# Reading a minibinder interface on limonene 1,2-epoxide hydrolase

A tryptophan on a surface loop is the landmark of this site on limonene 1,2-epoxide hydrolase from Actinomycetes. Near it lie a helix bearing an arginine and two methionines, a proline-containing turn, and a leucine-rich helix.

The target sequence: MSEDSTTIPASGSSIVTVQSFLDALTSGELDAATDLLTDDIAWHNTSLPTVRGRSRVRGMLHGMARPWVGFEVVTHHIATDGDVVLTERTDIFRLGPVEIGFWVCGTFHLRDGRIAVWDDHFSPGNMALGALRGLLHAVTGRRAVAA

The starting minibinder, 81 residues long: NDDDGGGGSDDEEYKRMMREMGQNLEVLEKFVDIAYTGLSPIEKLERLKRVVEAAMARYGATPVFKFLHSDINFLIAYLSN

Co-folded model of the target and the binder:
């Protein structure tokens, strides 16, 4: 029996779980983050194949982990409808001096207190503009946010 | 249950994604190295262009490499004008 359904209001617990997940990603605690996923997690990203299974998601996140790679999530709004959590965010990839920020609308479906679906939607065009701006600022010595 | 031994297409897609991620990270690490030099912006971009072209010759002209190549050419033109 999971710990999620009988002693904590589902809406409050669901938001806390998703916030903990995003915070763990931002702090680079990838095992702590992926421990919040179900074994059969489905990770959807716009225009990319779905990554299924906690081991595969963990492997992909660890594969991206380099001392010069950072990831930050700035959550603007978070709300819940039962076991579904809705987020409006800006995600930022930091690749050394290159900062690539883009707007994301993501939904999370929870099951037994863990994330079973991680479904991010973003504009590929906005991400592309973020990448272009980030590269320009890196080569000229300006920060993307300061521009 | 995390084993992807199922239909084969999921396993192939995951392996492809992991391979391409490794190739992209190799290129991006060189971008980071070049970005930290004291070279001028144009000189940095010309070196980045050569890195991407070498990657395309070695790994193929994937969508990511085509995108990077196009961006670099755009920025060279932008900063040259």
């Amino acid at each position: 029996m999971s710990e999620d359904s009988t002693t904590i209001p589902a809406s409050g617990s669901s938001i806390v779980t998703v916030q903990s997940f995003l915070d763990a990603l931002t702090s680079g605690e990838l095992d702590a983050a992926t421990d919040l996923l179900t074994d059969d997690i489905a990770w959807h990203n716009t225009s990319l194949p779905t990554v299924r299974g906690r081991s595969r998601v963990r492997g992909m996140l660890h594969g991206m982990a380099r001392p010069w790679v950072g990831f930050e999530v700035v959550t603007h709004h978070i709300a819940t409808d039962g076991d579904v959590v809705l987020t409006e965010r800006t995600d930022i990839f930091r690749l050394g001096p290159v900062e690539i920020g883009f707007w994301v609308c993501g939904t999370f479906h929870l099951r037994d207190g863990r994330i079973a679906v991680w479904d991010d939607h973003f504009s590929p065009g906005n991400m592309a503009l973020g990448a272009l701006r980030g590269l320009l600022h890196a080569v000229t010595g300006r920060r993307a946010v300061a521009a | 249950n995390d084993d992807d031994g199922g239909g084969g297409s999921d396993d192939e897609e995951y392996k492809r994604m992991m391979r391409e991620m490794g190739q992209n990270l190799e290129v991006l690490e060189k971008f980071v190295d070049i970005a930290y030099t004291g070279l001028s912006p144009i000189e940095k971009l010309e070196r980045l262009k050569r890195v991407v072209e070498a990657a395309m010759a070695r790994y193929g002209a994937t969508p990511v490499f085509k995108f990077l190549h196009s961006d670099i050419n755009f920025l060279i033109a932008y900063l040259s004008n």

Binder helix 1 runs from target Pro49 and Val51, past Arg56 and Met60, to Trp68 and Pro97. Binder helices 2 and 3 cover the leucine-rich target helix from Ala128 to Thr140. All structures and binding outcomes here are computed, and none has been measured.

Each candidate makes one or more swaps in the current lead, meaning the best binder so far, and is compared with it.

## Along the target helices

The first candidate is Tyr14Leu. In binder helix 1, Tyr14 rests against target Val51, Arg56 and Met60 and hydrogen-bonds to the Arg56 backbone. The result is a large predicted loss. Leucine touches only Arg56, and binder Met17 also leaves Val51. A large aromatic side chain probably suits this surface better than a short, branched one.

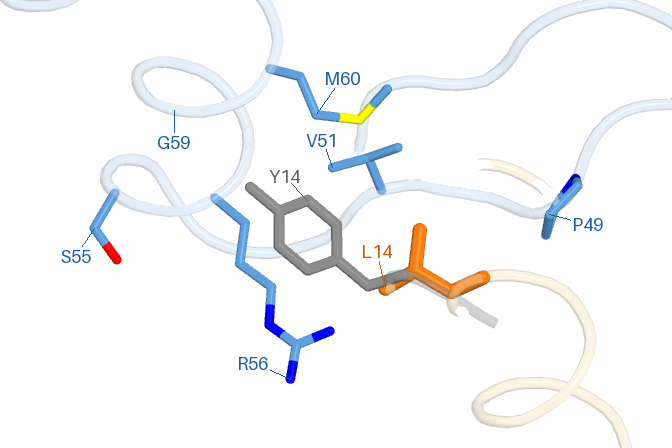
Tyr14Leu, with the old side chain in gray, the new one in orange, and target residues including Val51, Arg56 and Met60 in blue. Dashes in these pictures mark polar contacts in a single prediction; only those that persist from model to model count as bonds in the text.

Phe31Tyr/Asp71Tyr changes a helix 1 phenylalanine that grazes target Leu135 and a helix 3 aspartate lying against target Leu132. The predicted effect is negative. Both tyrosines add contacts: Tyr31 meets target Val98 and Leu135, while Tyr71 reaches Leu135 and hydrogen-bonds to the Leu132 backbone. However, binder Phe74 and Leu75 lose Leu132, suggesting that the added bulk displaces useful packing.

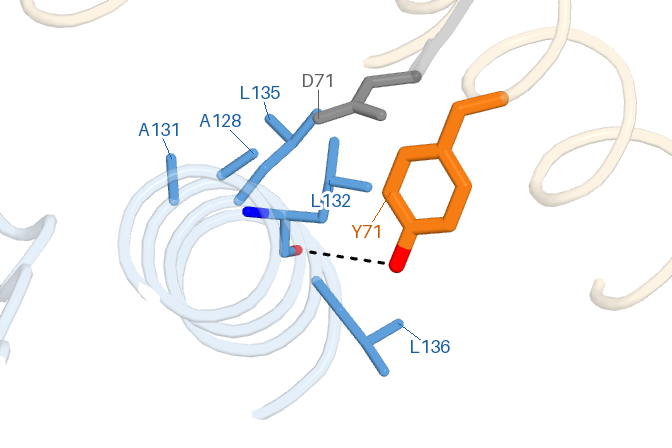
Asp71Tyr beside target Ala131, Leu132 and Leu135.

Leu25Glu/Leu45Val/Phe67Val alters one residue in each binder helix, touching target Trp68, Val139 and Ala128 respectively. A large predicted loss follows. Glu25 trades Trp68 for a salt bridge to target Arg66, Val45 keeps its partner, and Val67 hardly reaches Ala128. The new charge pair may be poor compensation for the nonpolar surface removed.

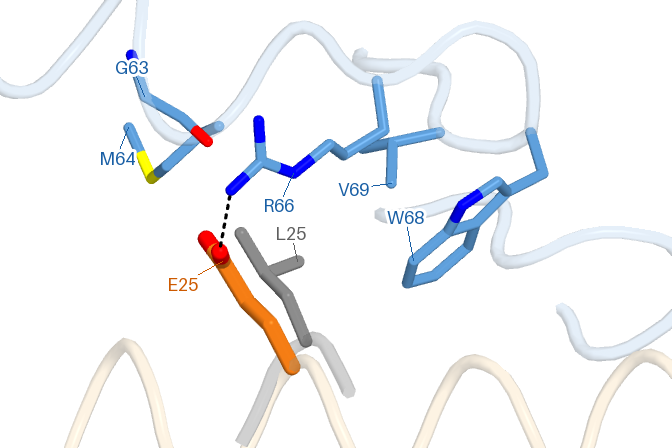
Leu25Glu near target Met64, Arg66 and Trp68.

In Asp10Tyr/Met18Phe/Asp71Tyr, the outgoing Asp10 brushes target Arg52 and Arg56, Met18 covers target Gly59 and Met60, and Asp71 meets target Leu132. The predicted effect is strongly negative. Tyr10 engages both arginines and Tyr71 stays on Leu132, but Phe18 loses Gly59 and binder Tyr14 loses its hydrogen bond. Three new rings may keep the binder from seating closely.

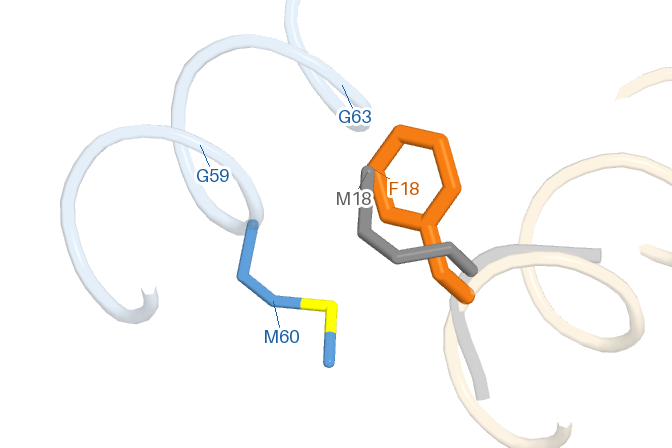
Met18Phe facing target Gly59, Met60 and Gly63.

## Helix 1, from the target's Arg56 to its Trp68 loop

Asp2Leu/Tyr14Trp/Glu29Asp combines a loop position with no lasting target contact, the tyrosine over target Val51, Arg56 and Met60, and a glutamate against target Trp68. The prediction is essentially unchanged, so the starting design remains the current lead. Leu2 stays free, Asp29 hydrogen-bonds to Trp68, and Trp14 touches only Arg56. Leu14 had that same lone partner, so contacts at this position do not explain the difference. The large ring may stand in for tyrosine, or the other swaps may compensate.

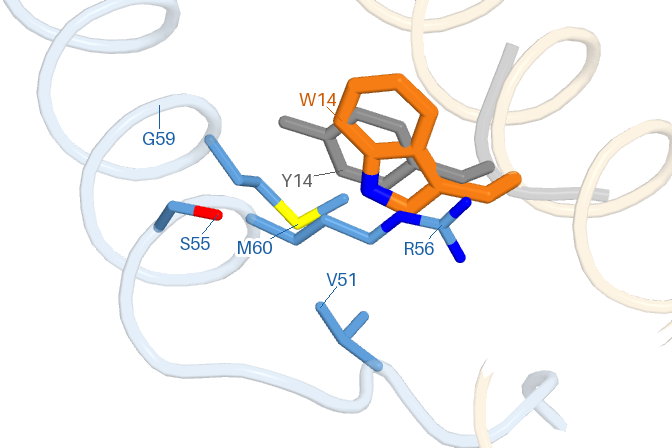
Tyr14Trp alongside target Val51, Arg56 and Met60.

Next comes Met17Leu/Leu28Val/Glu29Met. Binder Met17 spans target Pro49, Val51 and Met60, Leu28 touches target Trp68 and Leu95, and Glu29 also meets Trp68. The predicted loss is large, and the binder cannot be placed reliably on the target. Losing methionine's flexible reach at position 17 is one possible cause, although the three swaps cannot be separated.

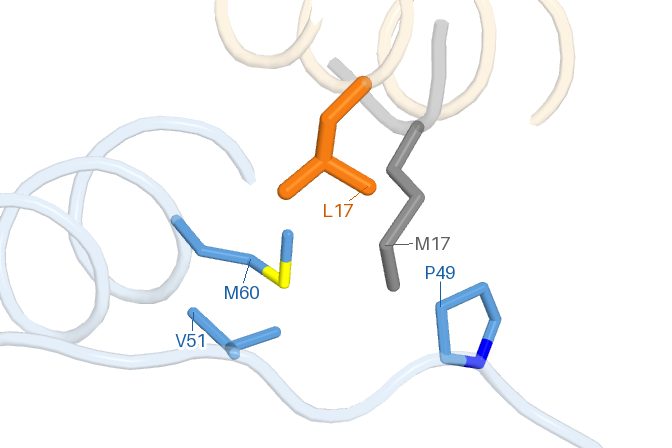
Met17Leu, with the variant overlaid on the earlier design's pose, near target Pro49, Val51 and Met60.

Leu25Pro/Asp71Gly/Leu79Arg replaces residues that lean on target Trp68, Leu132 and Leu136 respectively. Its predicted effect is strongly negative, with no dependable bound arrangement. Proline and glycine both tend to destabilize helices, and arginine brings charge to a nonpolar contact, so any of them could contribute.

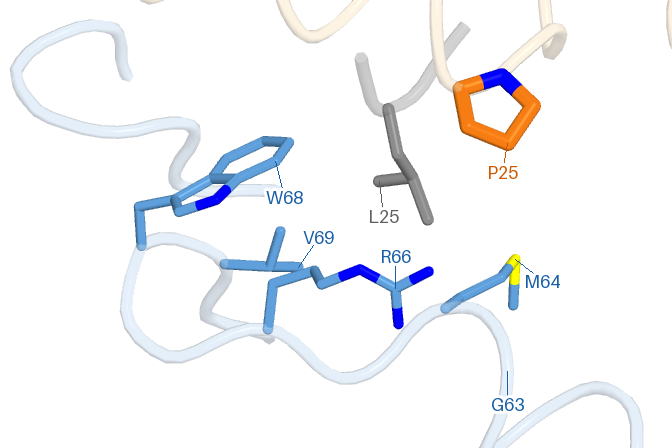
Leu25Pro with target Met64, Arg66 and Trp68.

Met17Glu/Leu25Thr acts on the methionine over target Pro49, Val51 and Met60 and the leucine beside target Trp68. This brings a large predicted loss and leaves the binder's position uncertain. Plausibly, glutamate is costly to bury on a greasy patch, while threonine offers less reach and less helix stability than leucine.

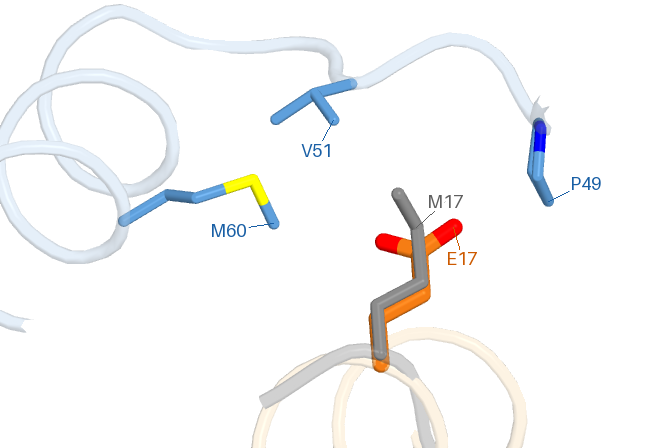
Met17Glu, superimposed on the earlier design's pose, beside target Pro49, Val51 and Met60.

With Tyr14Asn/Glu29Trp, the residue covering target Val51, Arg56 and Met60 becomes smaller, and the one against target Trp68 becomes larger. The predicted effect is again strongly negative, and no trustworthy complex emerges. Removing the ring at position 14 is a reasonable suspect given Tyr14Leu, though the new tryptophan may also interfere.

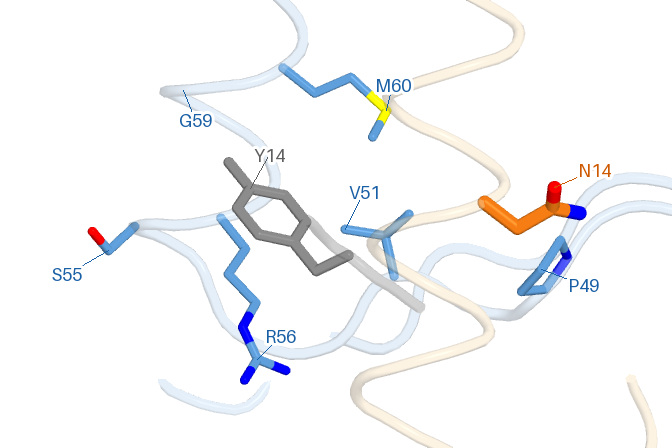
Tyr14Asn, placed on the earlier design's pose, with target Val51, Arg56 and Met60.

Leu28Gln alone changes the side chain touching target Trp68 and Leu95. The predicted effect is neutral, and the swap is not kept. Glutamine retains both partners, perhaps because its methylene groups supply the packing while its amide remains accessible to water.

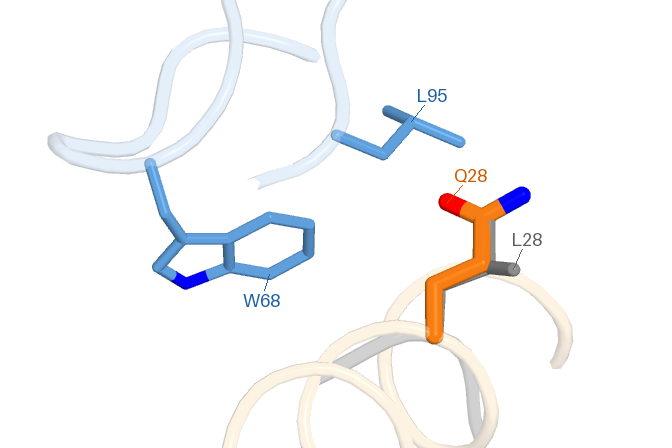
Leu28Gln next to target Trp68 and Leu95.

## The target's leucine-rich helix

Asp71Glu adds one methylene to the helix 3 residue resting on target Leu132. This gives a predicted gain, and the candidate becomes the current lead. Glutamate keeps the packing and adds a hydrogen bond to the Leu132 backbone. Tyrosine made such a bond in one earlier candidate too, so the advantage probably lies in reaching the target without dislodging binder Phe74 and Leu75.

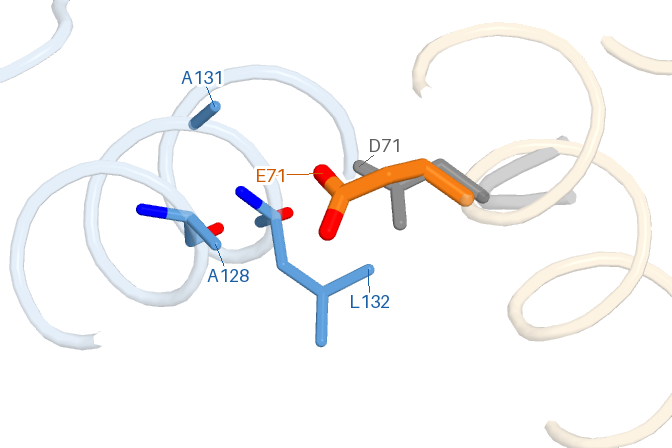
Asp71Glu beside target Ala128, Ala131 and Leu132.

Asp33Asn/Leu48Met pairs a helix 1 residue lacking a stable target contact with a helix 2 leucine that only skims target Leu135 and Val139. The predicted effect is positive, and both swaps join Glu71 in the current lead. Met48 settles against both of those residues, while Asn33 still has no partner. Binder Val32 and Tyr36 also pick up target Leu95 and Gly96 respectively. Methionine's longer reach is an appealing explanation, but removing the charge at position 33 may matter too.

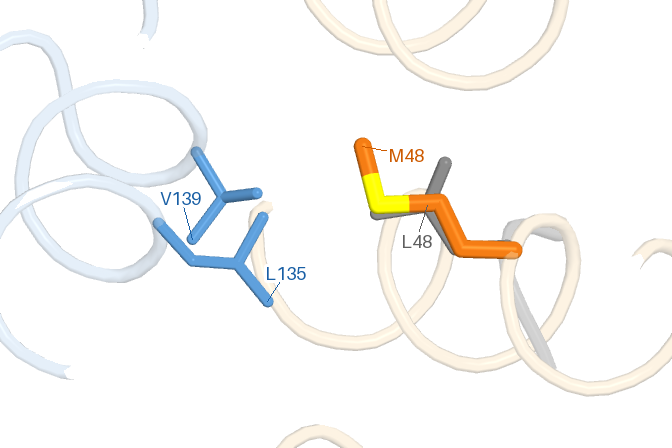
Leu48Met facing target Leu135 and Val139.

## The contact face of binder helix 1

Asp11Gln/Tyr14Ile/Lys44Leu involves an aspartate that forms a salt bridge with target Arg56 in the current lead, the neighboring tyrosine over target Val51, Arg56 and Met60, and a helix 2 lysine on target Val139. The outcome is a large predicted loss. Leu44 holds Val139, but Gln11 disengages and Ile14 lacks both Met60 and the hydrogen bond. Binder Met17, Met18 and Met21 each lose a partner, which suggests that this whole stretch loosens.

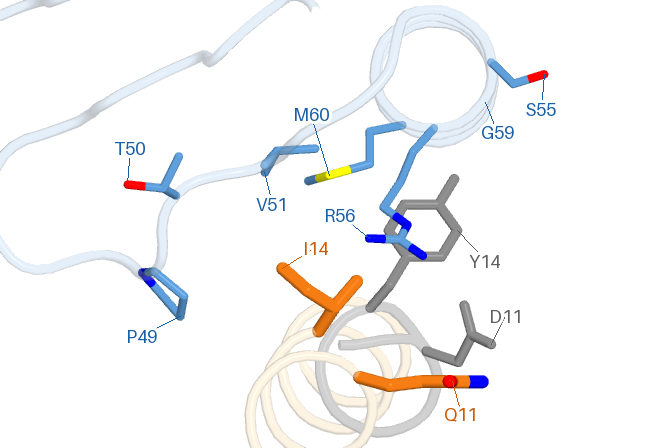
Tyr14Ile and Asp11Gln near target Val51, Arg56 and Met60.

Leu25Pro now appears by itself, at the mid-helix position beside target Trp68. The predicted effect is strongly negative, with no reliable placement of the binder. Proline lacks the backbone amide hydrogen that a helix needs, so it probably distorts helix 1 and misaligns the contacts on either side.

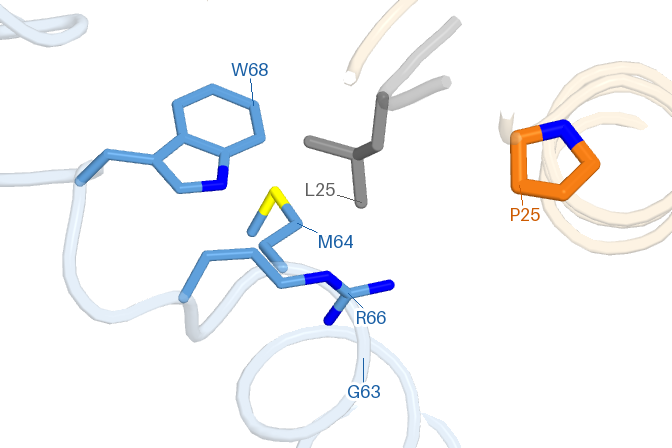
Leu25Pro, overlaid on the earlier design's pose, near target Met64, Arg66 and Trp68.

Glu13Asp/Leu28Val shortens two binder side chains, one on target Pro49 and the other on target Trp68 and Leu95. There is no appreciable predicted change, and the current lead stands. Both new residues keep those partners, and binder Asp10 gains a salt bridge to target Arg52. Position 28 seems tolerant, which makes Val28 a less likely cause of the loss with Met17Leu/Leu28Val/Glu29Met.

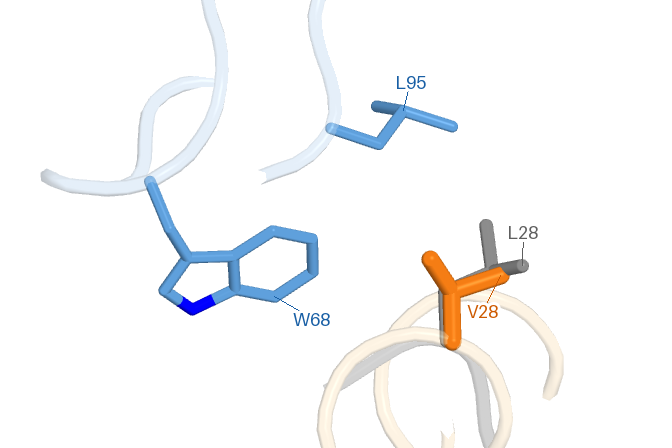
Leu28Val with target Trp68 and Leu95.

## Binder helix 3 and the target's Pro97 turn

Ala77Asp puts a charge at a helix 3 position with no persistent target contact. The predicted effect is neutral, so alanine stays. Aspartate finds no partner either, presumably because this position points away from the interface.

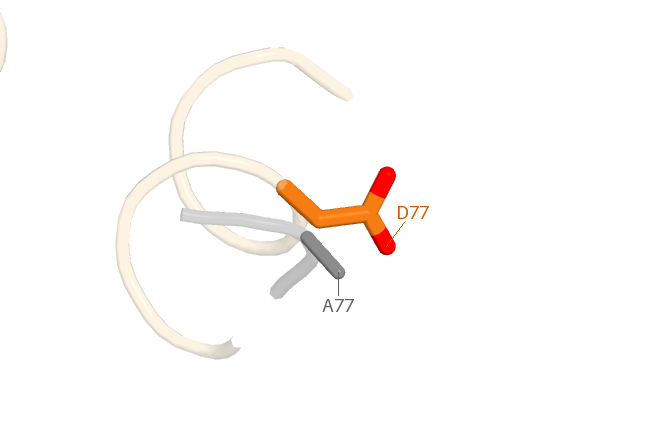
Ala77Asp, with no target residue near enough to be drawn.

Met18Val/Leu75Phe changes the methionine on target Gly59 and Met60 and the helix 3 leucine against target Leu132, Leu135 and Leu136. A predicted loss results. Val18 scarcely reaches Met60. Phe75 keeps all three leucines, but binder Glu71 loses its hydrogen bond and binder Phe74 leaves Leu132. Too little reach at one position and too much bulk at the other may both contribute.

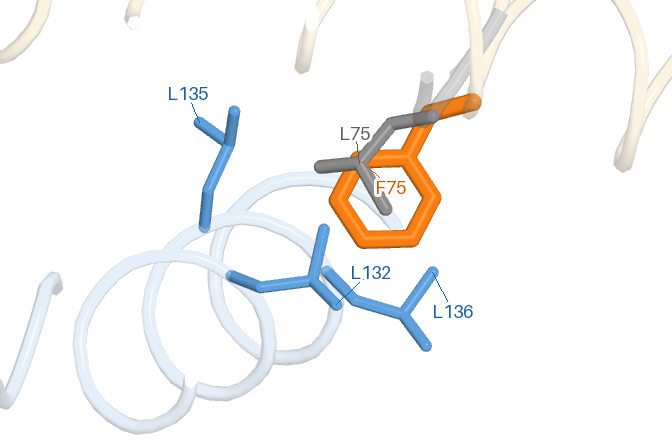
Leu75Phe against target Leu132, Leu135 and Leu136.

In Glu13Asn/Met48Ile/Phe67Trp, the original Glu13 touches target Pro49, Met48 lies on target Leu135 and Val139, and Phe67 covers target Ala128 and Ala131. Here the predicted loss is large. Asn13 lets go, and Ile48 makes only glancing contact. Trp67 spans target Ala128 and Leu132, while Leu132 loses its hydrogen bond with binder Glu71 and its contact with binder Phe74. The larger ring may crowd its neighbors just as the shorter side chains withdraw.

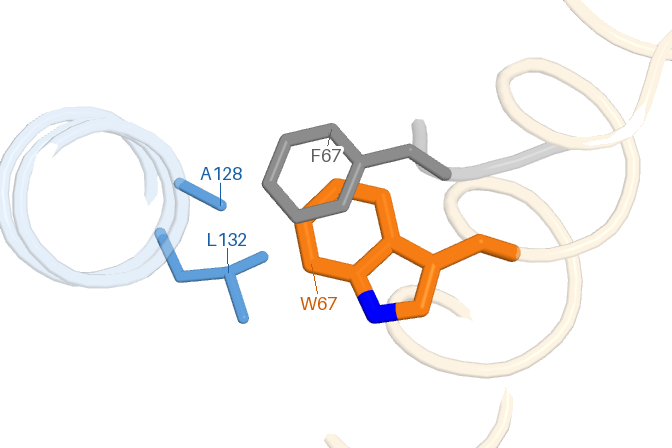
Phe67Trp, with the old binder overlaid on the new pose, beside target Ala128 and Leu132.

Leu28Phe/Val32Arg/Phe67Leu changes two helix 1 residues that share target Trp68 and Leu95, with Val32 also touching target Gly96, plus the ring over target Ala128 and Ala131. The predicted effect is positive, and all three swaps enter the current lead. Phe28 adds target Val98, Arg32 lies along target Trp68, Gly96 and Pro97, and Leu67 keeps Ala128. Binder Leu25 gains target Met64, although binder Leu45 and Met48 give up target Leu135. Fuller coverage around the turn may explain the gain, but no single swap can be credited.

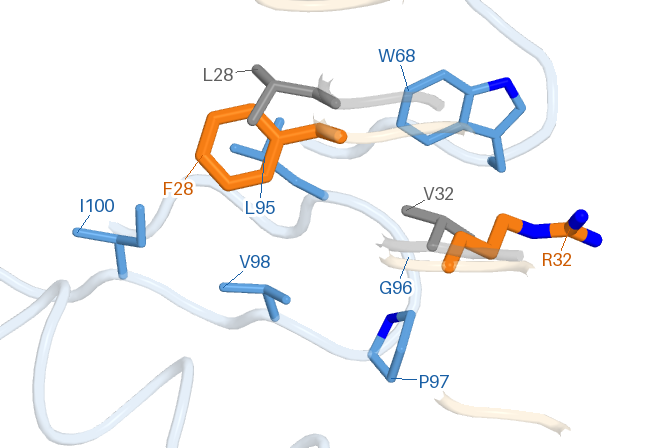
Val32Arg and Leu28Phe among target Trp68, Leu95, Gly96, Pro97 and Val98.

## The whole interface

That candidate is the best design overall, carrying Leu28Phe/Val32Arg/Asp33Asn/Leu48Met/Phe67Leu/Asp71Glu. It shows a large predicted gain over the start, and its interface is modelled with confidence.

Its sequence: NDDDGGGGSDDEEYKRMMREMGQNLEVFEKFRNIAYTGLSPIEKLERMKRVVEAAMARYGATPVFKLLHSEINFLIAYLSN

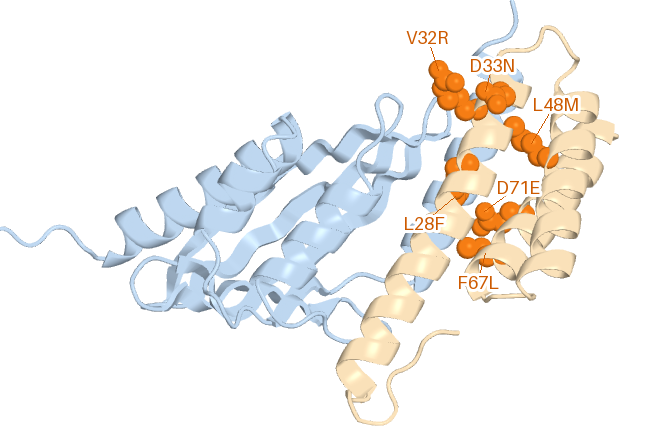
The final complex, with the target in pale blue, the binder in pale orange, and side chains that differ from the start as orange spheres.

Around target Val51, Arg56 and Met60, the predictions favor a large aromatic residue at binder position 14, where tyrosine supplies both packing and hydrogen bonds to the target backbone. They also favor keeping Asp11 opposite the arginine and flexible methionines at 17 and 18, beside the untested Met21. Near target Met64 and Trp68, position 25 does best with its helix-friendly leucine. Position 28 accepts several side chains, and the preferred combination pairs Phe28 with Arg32 to reach from Trp68 across the Pro97 turn.

Against the target's leucine-rich helix, the predictions favor reach with modest bulk: binder Met48, Leu67, Glu71 and Leu75, of which only Glu71 is supported by a single swap. They disfavor proline within helix 1, smaller nonaromatic residues at 14, and combinations that put charge at 17 or 25, short branched side chains at 18 or 48, or bigger rings around target Leu132.